Editing a nanobody against a DUF1830 domain-containing protein

The target was a DUF1830 domain-containing protein from Cyanobacteriota.

Target sequence: MTTESLKILQTFGWDSVSYKVLVQAKSGNRYLLWYYYPLAIEVGQEVLISFSYNTWVQINNPRNGKSSKIHQVSKIS

Starting nanobody, numbered sequentially along the chain: QVQLQESGGGLVQPGGSLRLSCAASGFTDDILYMSWVRQAPGEGREWVSTIVDSNGKTYYADSVEGRFTIARDNVKNTLYLLMDSLKSDDTAVYYCARTVRGGSSSGFDYWGQGTQVTVSS

Modelled complex:
């Protein structure tokens, strides 16, 4: 399992069955990310994301220690 | 069960240095992150620093970056916080904390008891 930090570009709040955010990786690639629990994140903050192979597993807000399993990810070029 | 016990706090003058330690025992979960969090009198908890268990990457709050260093010794199961250029605003109880894989959404999963750091002129 590996970890990378990604930057919050936009928060959308609750989106039907999960929370939704737009994040940017160090590469510049952007992703829509859905997760289950509120993390108290804000635009401009960095979050920690853990991966197992190609699977996005868990999103963490290091400022408060809140974590959530990741429901879905969609790459946006 | 995991137990976390901080030590190394004390009274220090502004500009001084301290090294905090956090001894860990009783591993039962997959650890993702190890962190320092502080709480000044009458204030909420403030995250200080995090080190990633798998690769050792480090992250710091803006207020301490350049002055504090988080480090670990996996052989001794000990987390450290090296504090330099201490200021009165650094006065707080310092806690070590851990985040595990599949952990709770309510915050850090494990906490120590805390060690007091007091910076006074």
């Amino acid at each position: 399992m590996t970890t990378e930090s990604l930057k919050i570009l936009q928060t959308f709040g609750w989106d039907s069955v999960s929370y939704k955010v737009l994040v940017q990786a160090k590469s510049g690639n952007r992703y829509l990310l859905w997760y289950y629990y509120p993390l108290a994140i804000e635009v401009g903050q960095e979050v920690l994301i853990s991966f197992s192979y190609n699977t996005w597993v868990q999103i963490n807000n290091p400022r408060n220690g809140k974590s959530s399993k990741i429901h879905q990810v969609s790459k946006i070029s | 069960q995991v137990q976390l016990q901080e030590s190394g706090g004390g009274l220090v003058q502004p500009g001084g240095s301290l090294r905090l330690s956090c001894a860990a025992s009783g591993f039962t979960d997959d650890i993702l992150y190890m962190s320092w969090v502080r709480q000044a009198p009458g204030e909420g908890r403030e995250w200080v620093s995090t080190i990633v268990d798998s690769n050792g990457k480090t992250y710091y709050a803006d207020s301490v970056e350049g002055r504090f260093t988080i480090a670990r010794d996996n052989v001794k199961n000990t987390l450290y916080l090296l504090m330099d250029s201490l200021k009165s605003d650094d006065t707080a109880v310092y806690y070590c904390a851990r985040t595990v894989r599949g952990g709770s959404s309510s915050g850090f999963d494990y906490w120590g008891q805390g060690t007091q750091v007091t910076v006074s002129s």

All structures and effects on binding were computed rather than measured, and may be mistaken.

1. Editing the nanobody's Thr50 to Trp in CDR2 and Ser105 to Gly in CDR3 was predicted to destabilize the complex greatly. Thr50 had sat at the edge of target Leu48 and Pro62, while Ser105 had rested against target Tyr37. The variant could not be placed reliably. Tryptophan may have been too bulky, or glycine may have loosened the loop. The starting design remained the baseline.

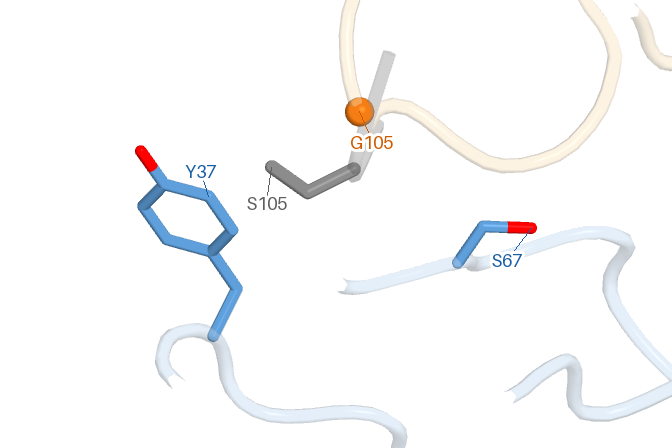
Ser105 to Gly, overlaid on the baseline pose near target Tyr37 and Ser67, with the old side chain gray, the new residue orange and target residues blue. Each close-up shows one of several predicted models, with close polar atoms joined by dashes; a bond that most other predictions lack is treated as absent in the text.

2. Together, Tyr33 to Phe, Val52 to Thr, Ser54 to Asp and Arg101 to Leu were predicted to boost binding. In CDR1, Phe33 gave up tyrosine's hydrogen bond to target Thr3 but still lay against Thr3, Leu48 and Asn60. In CDR2, Thr52 kept the contact with target Thr3, while Asp54, unlike the loosely placed serine, met target Thr2 and hydrogen-bonded to Thr3's side chain and backbone. In CDR3, Leu101 retained target Met1 and added Gln58. Binder Asn55 and Ser104 also gained hydrogen bonds. A better grip on the target's N-terminus may have helped, though no edit was isolated. All four entered the baseline.

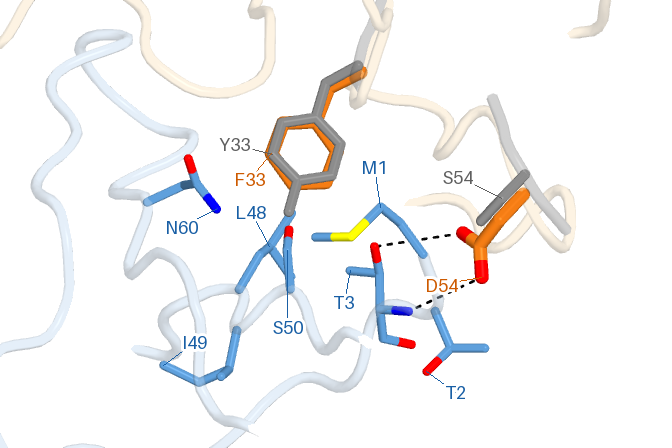
Tyr33 to Phe and Ser54 to Asp, with target Thr2, Thr3, Leu48 and Asn60.

3. Leu32 to His, in CDR1, was predicted to diminish binding. Leucine had leaned on target Ser50, whereas histidine found no lasting partner, and hydrogen bonds from the CDR3 backbone to target Gln58 and Ser67 disappeared. A polar ring probably suited this spot less than an aliphatic chain did, and the baseline kept leucine.

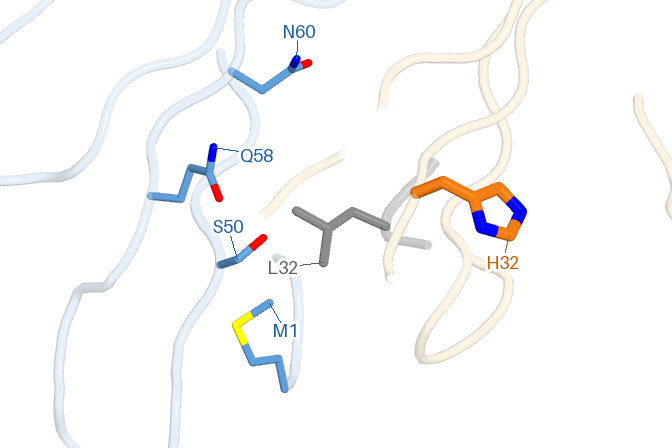
Leu32 to His, near target Met1, Ser50, Gln58 and Asn60.

4. The CDR1 pair Leu32 to Ile and Met34 to Ser was predicted to stabilize the complex. Position 32 exchanged target Ser50 for Met1 and Asn60, while position 34 made no persistent target contact in either form. Between them, binder Phe33 left target Thr3 for Asn61, Pro62 and Gly65. This suggested a resettling of the loop that outweighed contacts lost by binder Trp47 and Asn55. Both edits were carried forward.

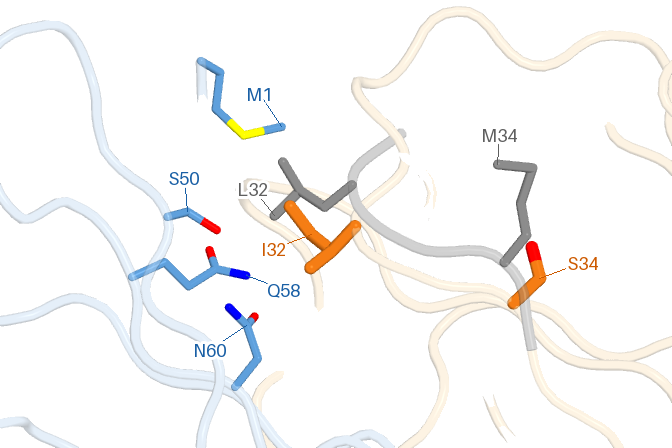
Leu32 to Ile and Met34 to Ser, with target Met1, Ser50, Gln58 and Asn60.

5. Returning Thr52 to Val in CDR2 was predicted to boost binding. Threonine had contacted target Leu48; valine reached both Leu48 and Thr3, and binder Asn55 regained its hydrogen bond to the Thr3 backbone. The two side chains have similar shapes, so a methyl in place of a hydroxyl probably better matched the nonpolar surface of Leu48. This variant became the baseline.

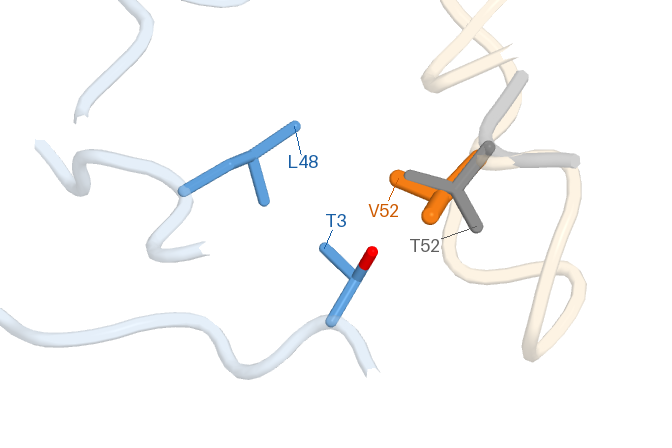
Thr52 to Val, beside target Thr3 and Leu48.

6. Ser34 to Met in CDR1, with Val100 to Leu in CDR3, was predicted to diminish binding sharply. As before, position 34 had no lasting target partner and position 100 only grazed target Gln58. Elsewhere, binder Phe33 traded target Pro62 and Gly65 for Thr3, and binder Thr50 lost its hydrogen bond to Pro62, although binder Trp47 and Lys57 gained contacts. The larger side chains may have acted indirectly by reshaping the loops. Neither was kept.

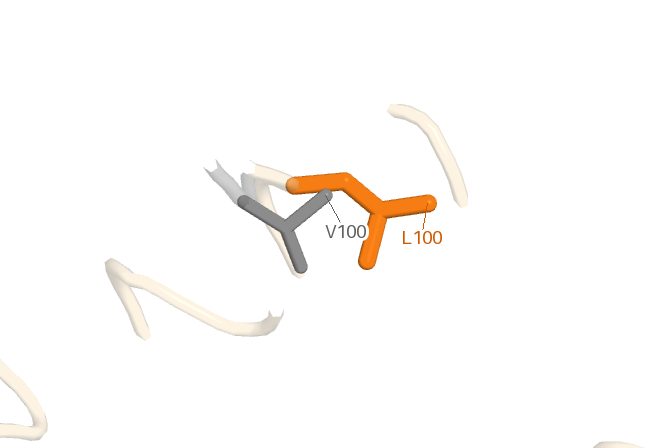
Val100 to Leu, with no target residue close enough to be drawn.

7. Asp30 to Tyr in CDR1 and Tyr59 to Arg in CDR2 were predicted to destabilize the complex severely. Asp30 had touched target Met1, while Tyr59 had hydrogen-bonded to target Glu46 and lain across Glu46, Leu48 and Pro62. No dependable arrangement emerged for the variant. Arginine could in principle pair with glutamate, but it may have replaced the ring's flat surface poorly. The baseline stood.

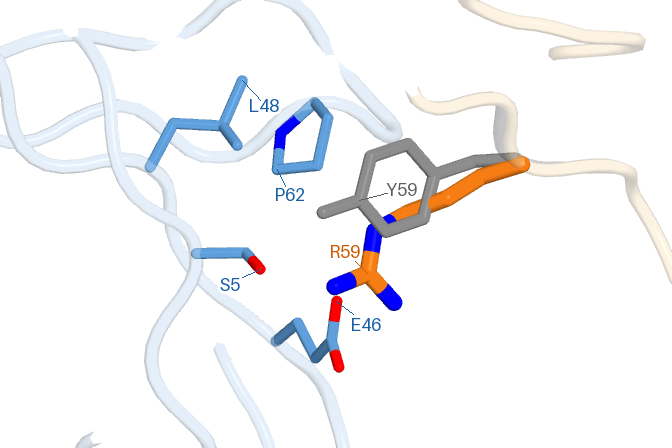
Tyr59 to Arg, overlaid on the baseline pose near target Ser5, Glu46, Leu48 and Pro62.

8. Combining Phe33 to Ile with the CDR3 edits Leu101 to Tyr, Ser104 to Asn and Phe108 to His was predicted to diminish binding greatly. Phe33 had covered target Leu48, Asn60, Pro62 and Gly65, and Phe108 had covered target Asn64 and Gly65. Leu101 and the Ser104 backbone had engaged target Gln58 and Ser67, respectively. The variant's placement was too uncertain to trace the loss to any one edit, and all were dropped.

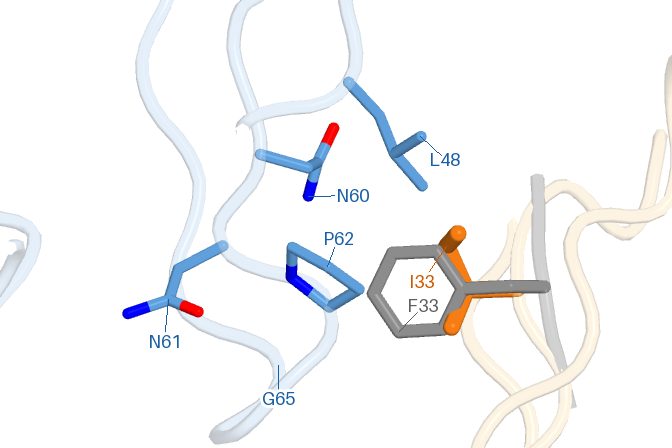
Phe33 to Ile, overlaid on the baseline pose near target Leu48, Asn60, Pro62 and Gly65.

9. Phe33 to Tyr, Tyr59 to Phe, Leu101 to Lys and Gly107 to Gln were jointly predicted to destabilize the complex markedly. These edits removed the Tyr59 hydroxyl that had bonded to target Glu46 and put a charge where leucine had met target Gln58. They also enlarged binder positions 33 and 107, both near target Gly65. Any of these might have mattered, but there was no trustworthy model of the new contacts. The baseline was unchanged.

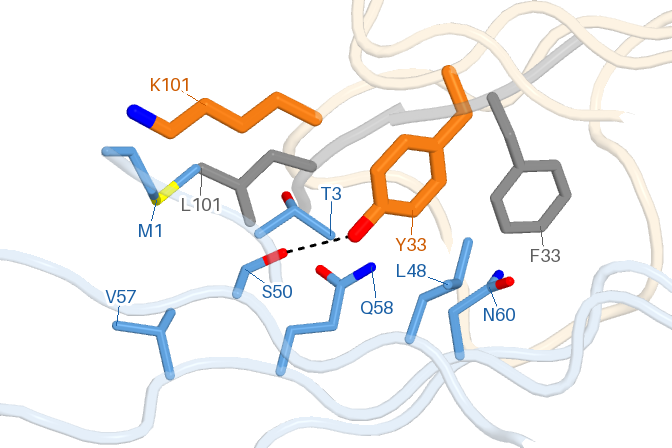
Phe33 to Tyr and Leu101 to Lys, with target Met1, Thr3, Leu48, Gln58 and Asn60.

10. In CDR3, Ser105 to Gly and Phe108 to Asp were predicted to diminish binding steeply. Serine had contacted target Tyr37, and phenylalanine had lain over target Asn64 and Gly65. The variant settled into no convincing position. A small, charged aspartate would be a poor substitute for that broad ring, though glycine's flexibility could also have contributed. Both edits were discarded.

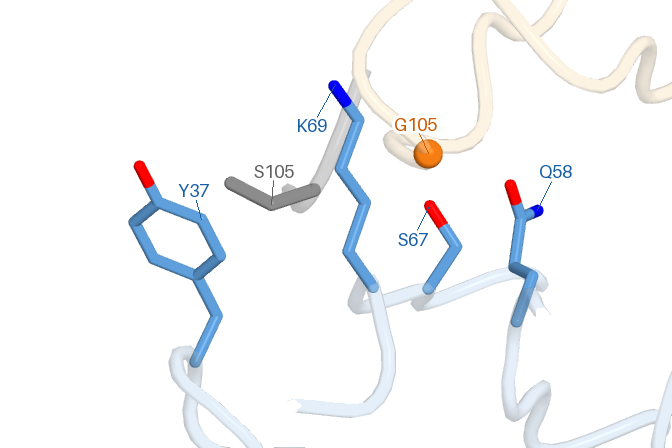
Ser105 to Gly, overlaid on the baseline pose near target Tyr37, Gln58, Ser67 and Lys69.

11. Lys57 to Tyr in CDR2, with Thr99 to Lys, Leu101 to Ser and Ser105 to Glu in CDR3, was predicted to destabilize the complex greatly. Lys99 formed hydrogen bonds to target Gly65 and Ser67, and the Glu105 backbone also bonded to Ser67. However, the salt bridge from position 57 to target Glu46 vanished, and target Gln58 lost both its leucine contact and its hydrogen bond with binder Gly102. The gains apparently did not repay those losses, and the baseline stayed.

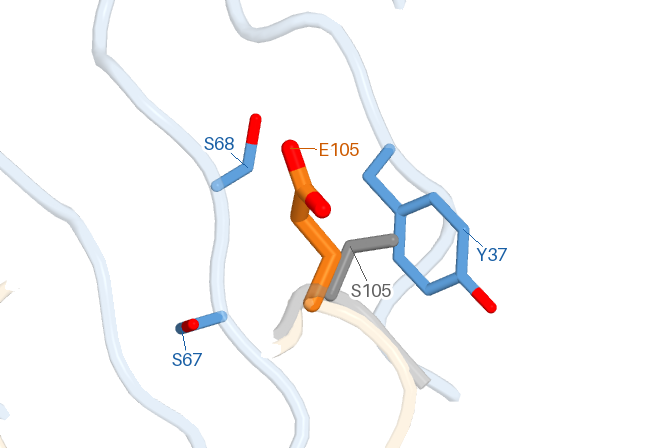
Ser105 to Glu, beside target Tyr37, Ser67 and Ser68.

12. Phe33 to Val, in CDR1, was predicted to leave binding about the same. The ring had spanned target Leu48, Asn60, Pro62 and Gly65, whereas valine merely brushed Leu48. The contacts did not explain this tolerance, a reminder that a residue with many neighbors need not be essential. The baseline retained Phe33.

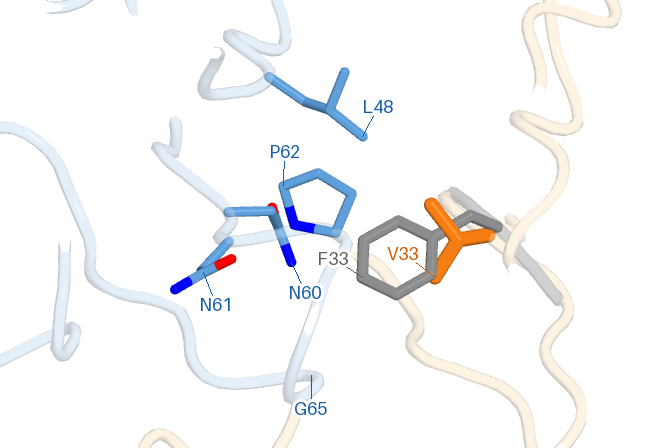
Phe33 to Val, with target Leu48, Asn60, Pro62 and Gly65.

13. The CDR3 edits Thr99 to His and Ser105 to Arg were predicted to diminish binding. Where threonine had hardly reached the target, histidine hydrogen-bonded to its Gly65 and Ser67. Arg105 preserved the contact with target Tyr37 and added a backbone bond to Ser67, while binder Phe33 lost target Asn60. The new bonds may not have covered the cost of drawing larger polar groups out of water. Neither edit was adopted.

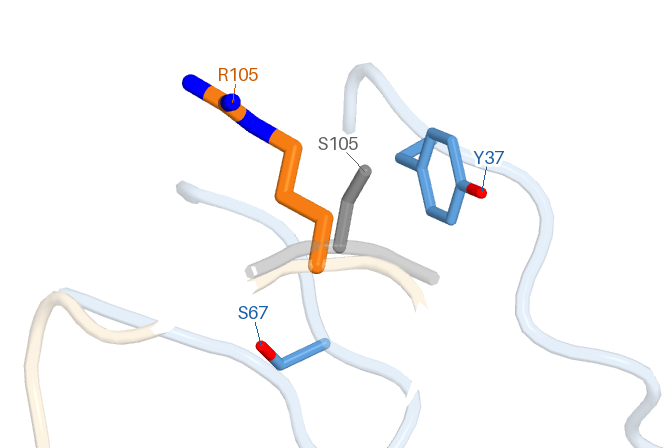
Ser105 to Arg, beside target Tyr37 and Ser67.

14. Ile32 to Thr, Thr50 to Ile, Gly107 to Leu and Phe108 to Ile were predicted to destabilize the complex severely. Ile32 and Gly107 had made only glancing contacts. Thr50, however, had hydrogen-bonded to the backbone of target Pro62, which an isoleucine side chain cannot do, and Phe108 had covered target Asn64 and Gly65. Losing the hydroxyl or the ring was a plausible cause, but the variant could not be positioned with confidence. The baseline held.

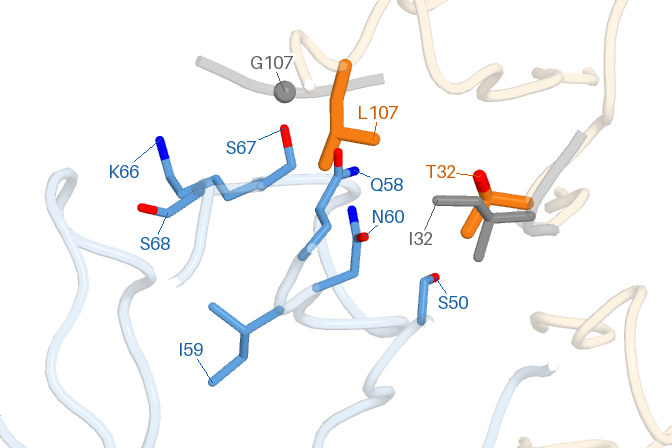
Gly107 to Leu and Ile32 to Thr, overlaid on the baseline pose near target Ser50, Gln58, Asn60, Lys66 and Ser67.

15. On its own, Lys57 to Tyr was predicted to diminish binding. This CDR2 lysine had formed a salt bridge with target Glu46 while lying near the like charge of target Lys26. Tyrosine only skimmed target Ser5 and Glu46, although binder Tyr59 gained a hydrogen bond to Ser5. The salt bridge seemed worth more than relief from the repulsion, and lysine stayed.

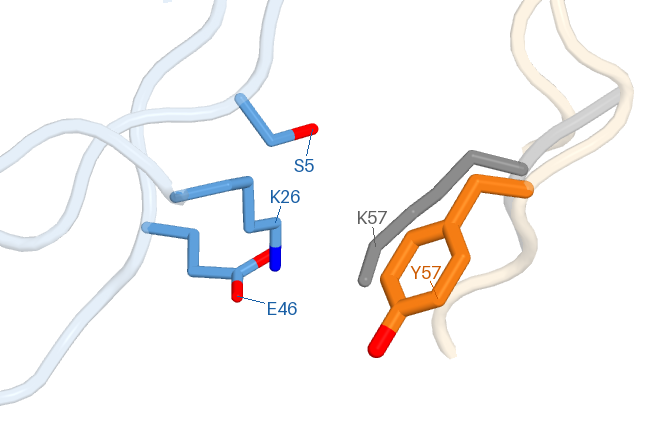
Lys57 to Tyr, near target Ser5, Lys26 and Glu46.

16. Leu101 to Asn and Ser106 to Tyr, both in CDR3, were predicted to destabilize the complex. Position 101 switched from target Gln58 to Met1. Position 106 kept its hydrogen bond to target Lys66, made through the binder's backbone, and binder Ser105 gained one to target Ser67. Losing leucine's fit against Gln58 was a possible cause, though the tyrosine's bulk could not be excluded. The pair was set aside.

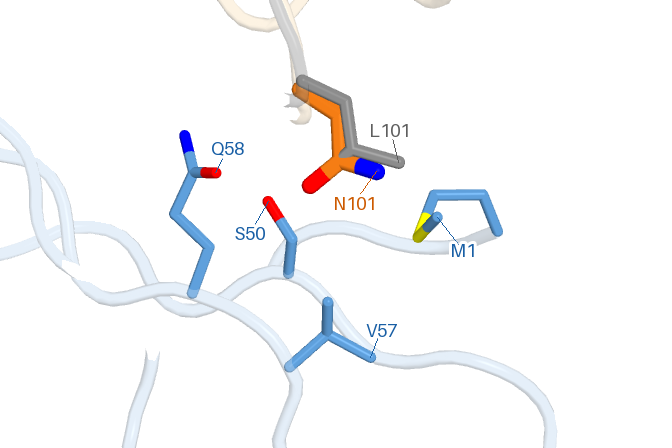
Leu101 to Asn, with target Met1, Ser50, Val57 and Gln58.

17. The single CDR3 edit Phe108 to Leu was predicted to diminish binding greatly. Leucine still met target Gly65 but no longer Asn64. The losses spread: binder Ser106 and Asn55 gave up hydrogen bonds to target Lys66 and Thr3, respectively, and binder Tyr59 left target Leu48. Hydrophobicity alone appeared insufficient here, perhaps because a flat ring against this stretch of backbone steadied the wider interface. Phe108 remained.

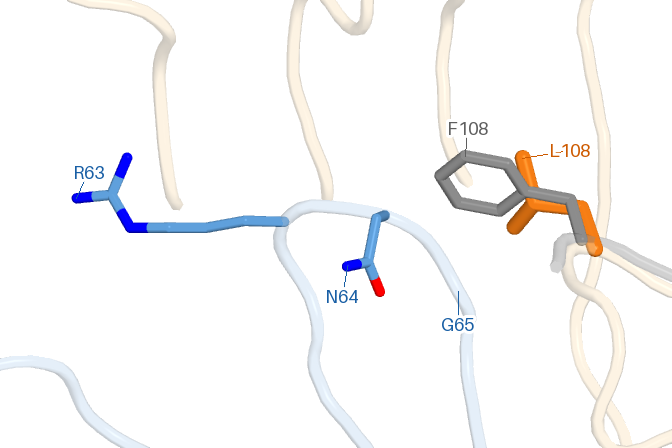
Phe108 to Leu, beside target Arg63, Asn64 and Gly65.

18. In CDR2, Tyr59 to Leu was predicted to destabilize the complex. Leucine retained target Pro62 but lost Glu46 and Leu48, and binder Thr50 lost its hydrogen bond to the Pro62 backbone. Tyrosine probably suited this mixed patch by offering a ring to the nonpolar residues and a hydroxyl to the acid. It stayed in the baseline.

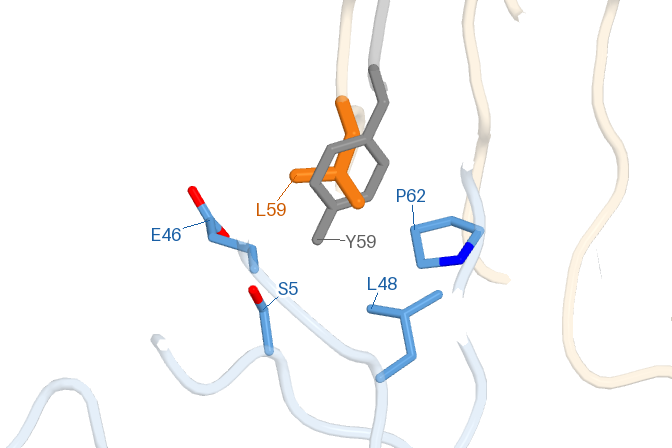
Tyr59 to Leu, with target Ser5, Glu46, Leu48 and Pro62.

19. Phe33 to Asn, Asp54 to Ser, Lys57 to Arg and Leu101 to Tyr were together predicted to diminish binding. Asn33 hydrogen-bonded to target Asn60 but relinquished Pro62 and Gly65. Arg57 preserved the salt bridge to target Glu46, and Tyr101 spread over target Met1, Ser50, Val57 and Gln58. Meanwhile, target Thr3 lost its hydrogen bonds with binder positions 54 and 55 and its contact with binder Val52. That loosening may have contributed, and none of the edits was kept.

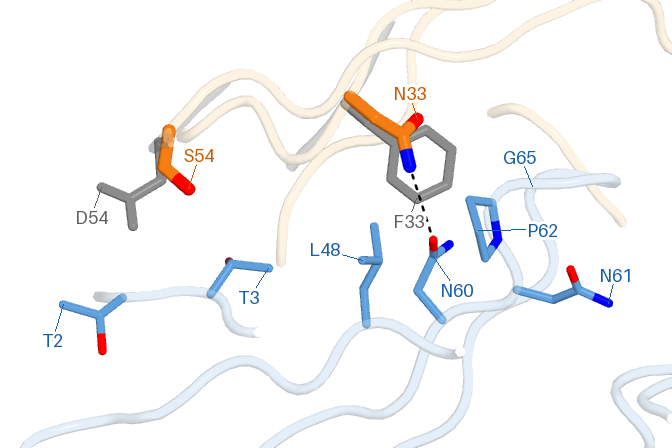
Phe33 to Asn and Asp54 to Ser, with target Thr2, Thr3, Leu48, Asn60 and Pro62.

The best design overall was the baseline reached in trial 5, which was predicted to bind far better than the starting nanobody. It carried Leu32 to Ile, Tyr33 to Phe, Met34 to Ser, Ser54 to Asp and Arg101 to Leu, with position 52 back at its original valine.

Final sequence: QVQLQESGGGLVQPGGSLRLSCAASGFTDDIIFSSWVRQAPGEGREWVSTIVDDNGKTYYADSVEGRFTIARDNVKNTLYLLMDSLKSDDTAVYYCARTVLGGSSSGFDYWGQGTQVTVSS

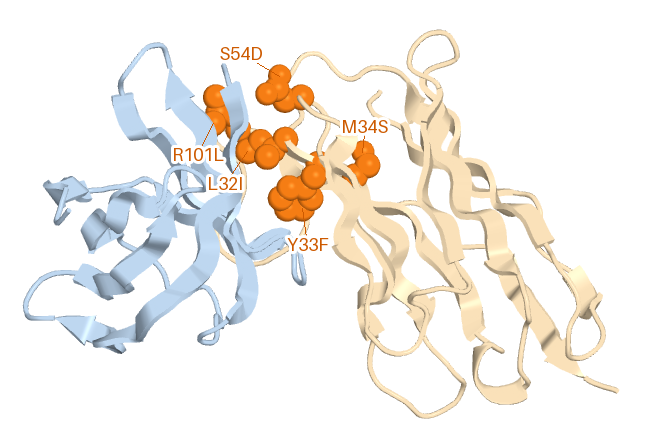
The whole final complex, with the target pale blue, the binder pale orange and side chains that differ from the start as orange spheres.

The predictions favored a binder that covered target Leu48 and the stretch from Asn60 to Gly65, with polar links to target Thr3, Glu46 and Gln58. Single edits gave the clearest preferences. In the binder, they favored phenylalanine at 108 against target Asn64 and Gly65, tyrosine at 59 across target Glu46, Leu48 and Pro62, a positive charge at 57 facing Glu46, and a small nonpolar valine at 52 against target Thr3 and Leu48.

Support for binder Asp54 near the target's N-terminus, Leu101 against target Gln58, and Ile32 with Ser34 came only from combined edits and was less certain. Binder position 33 accepted either phenylalanine or valine. The favored design also bonded to the backbone of target Pro62 through Thr50 and framework Trp47, and used its CDR3 backbone to hold target Gln58, Lys66 and Ser67.

The predictions argued against replacing the binder's rings at 59 and 108, removing the charge at 57, or placing histidine at 32. Nor did they favor the variants with larger polar side chains at 99 and 105, which gained hydrogen bonds while giving up existing contacts.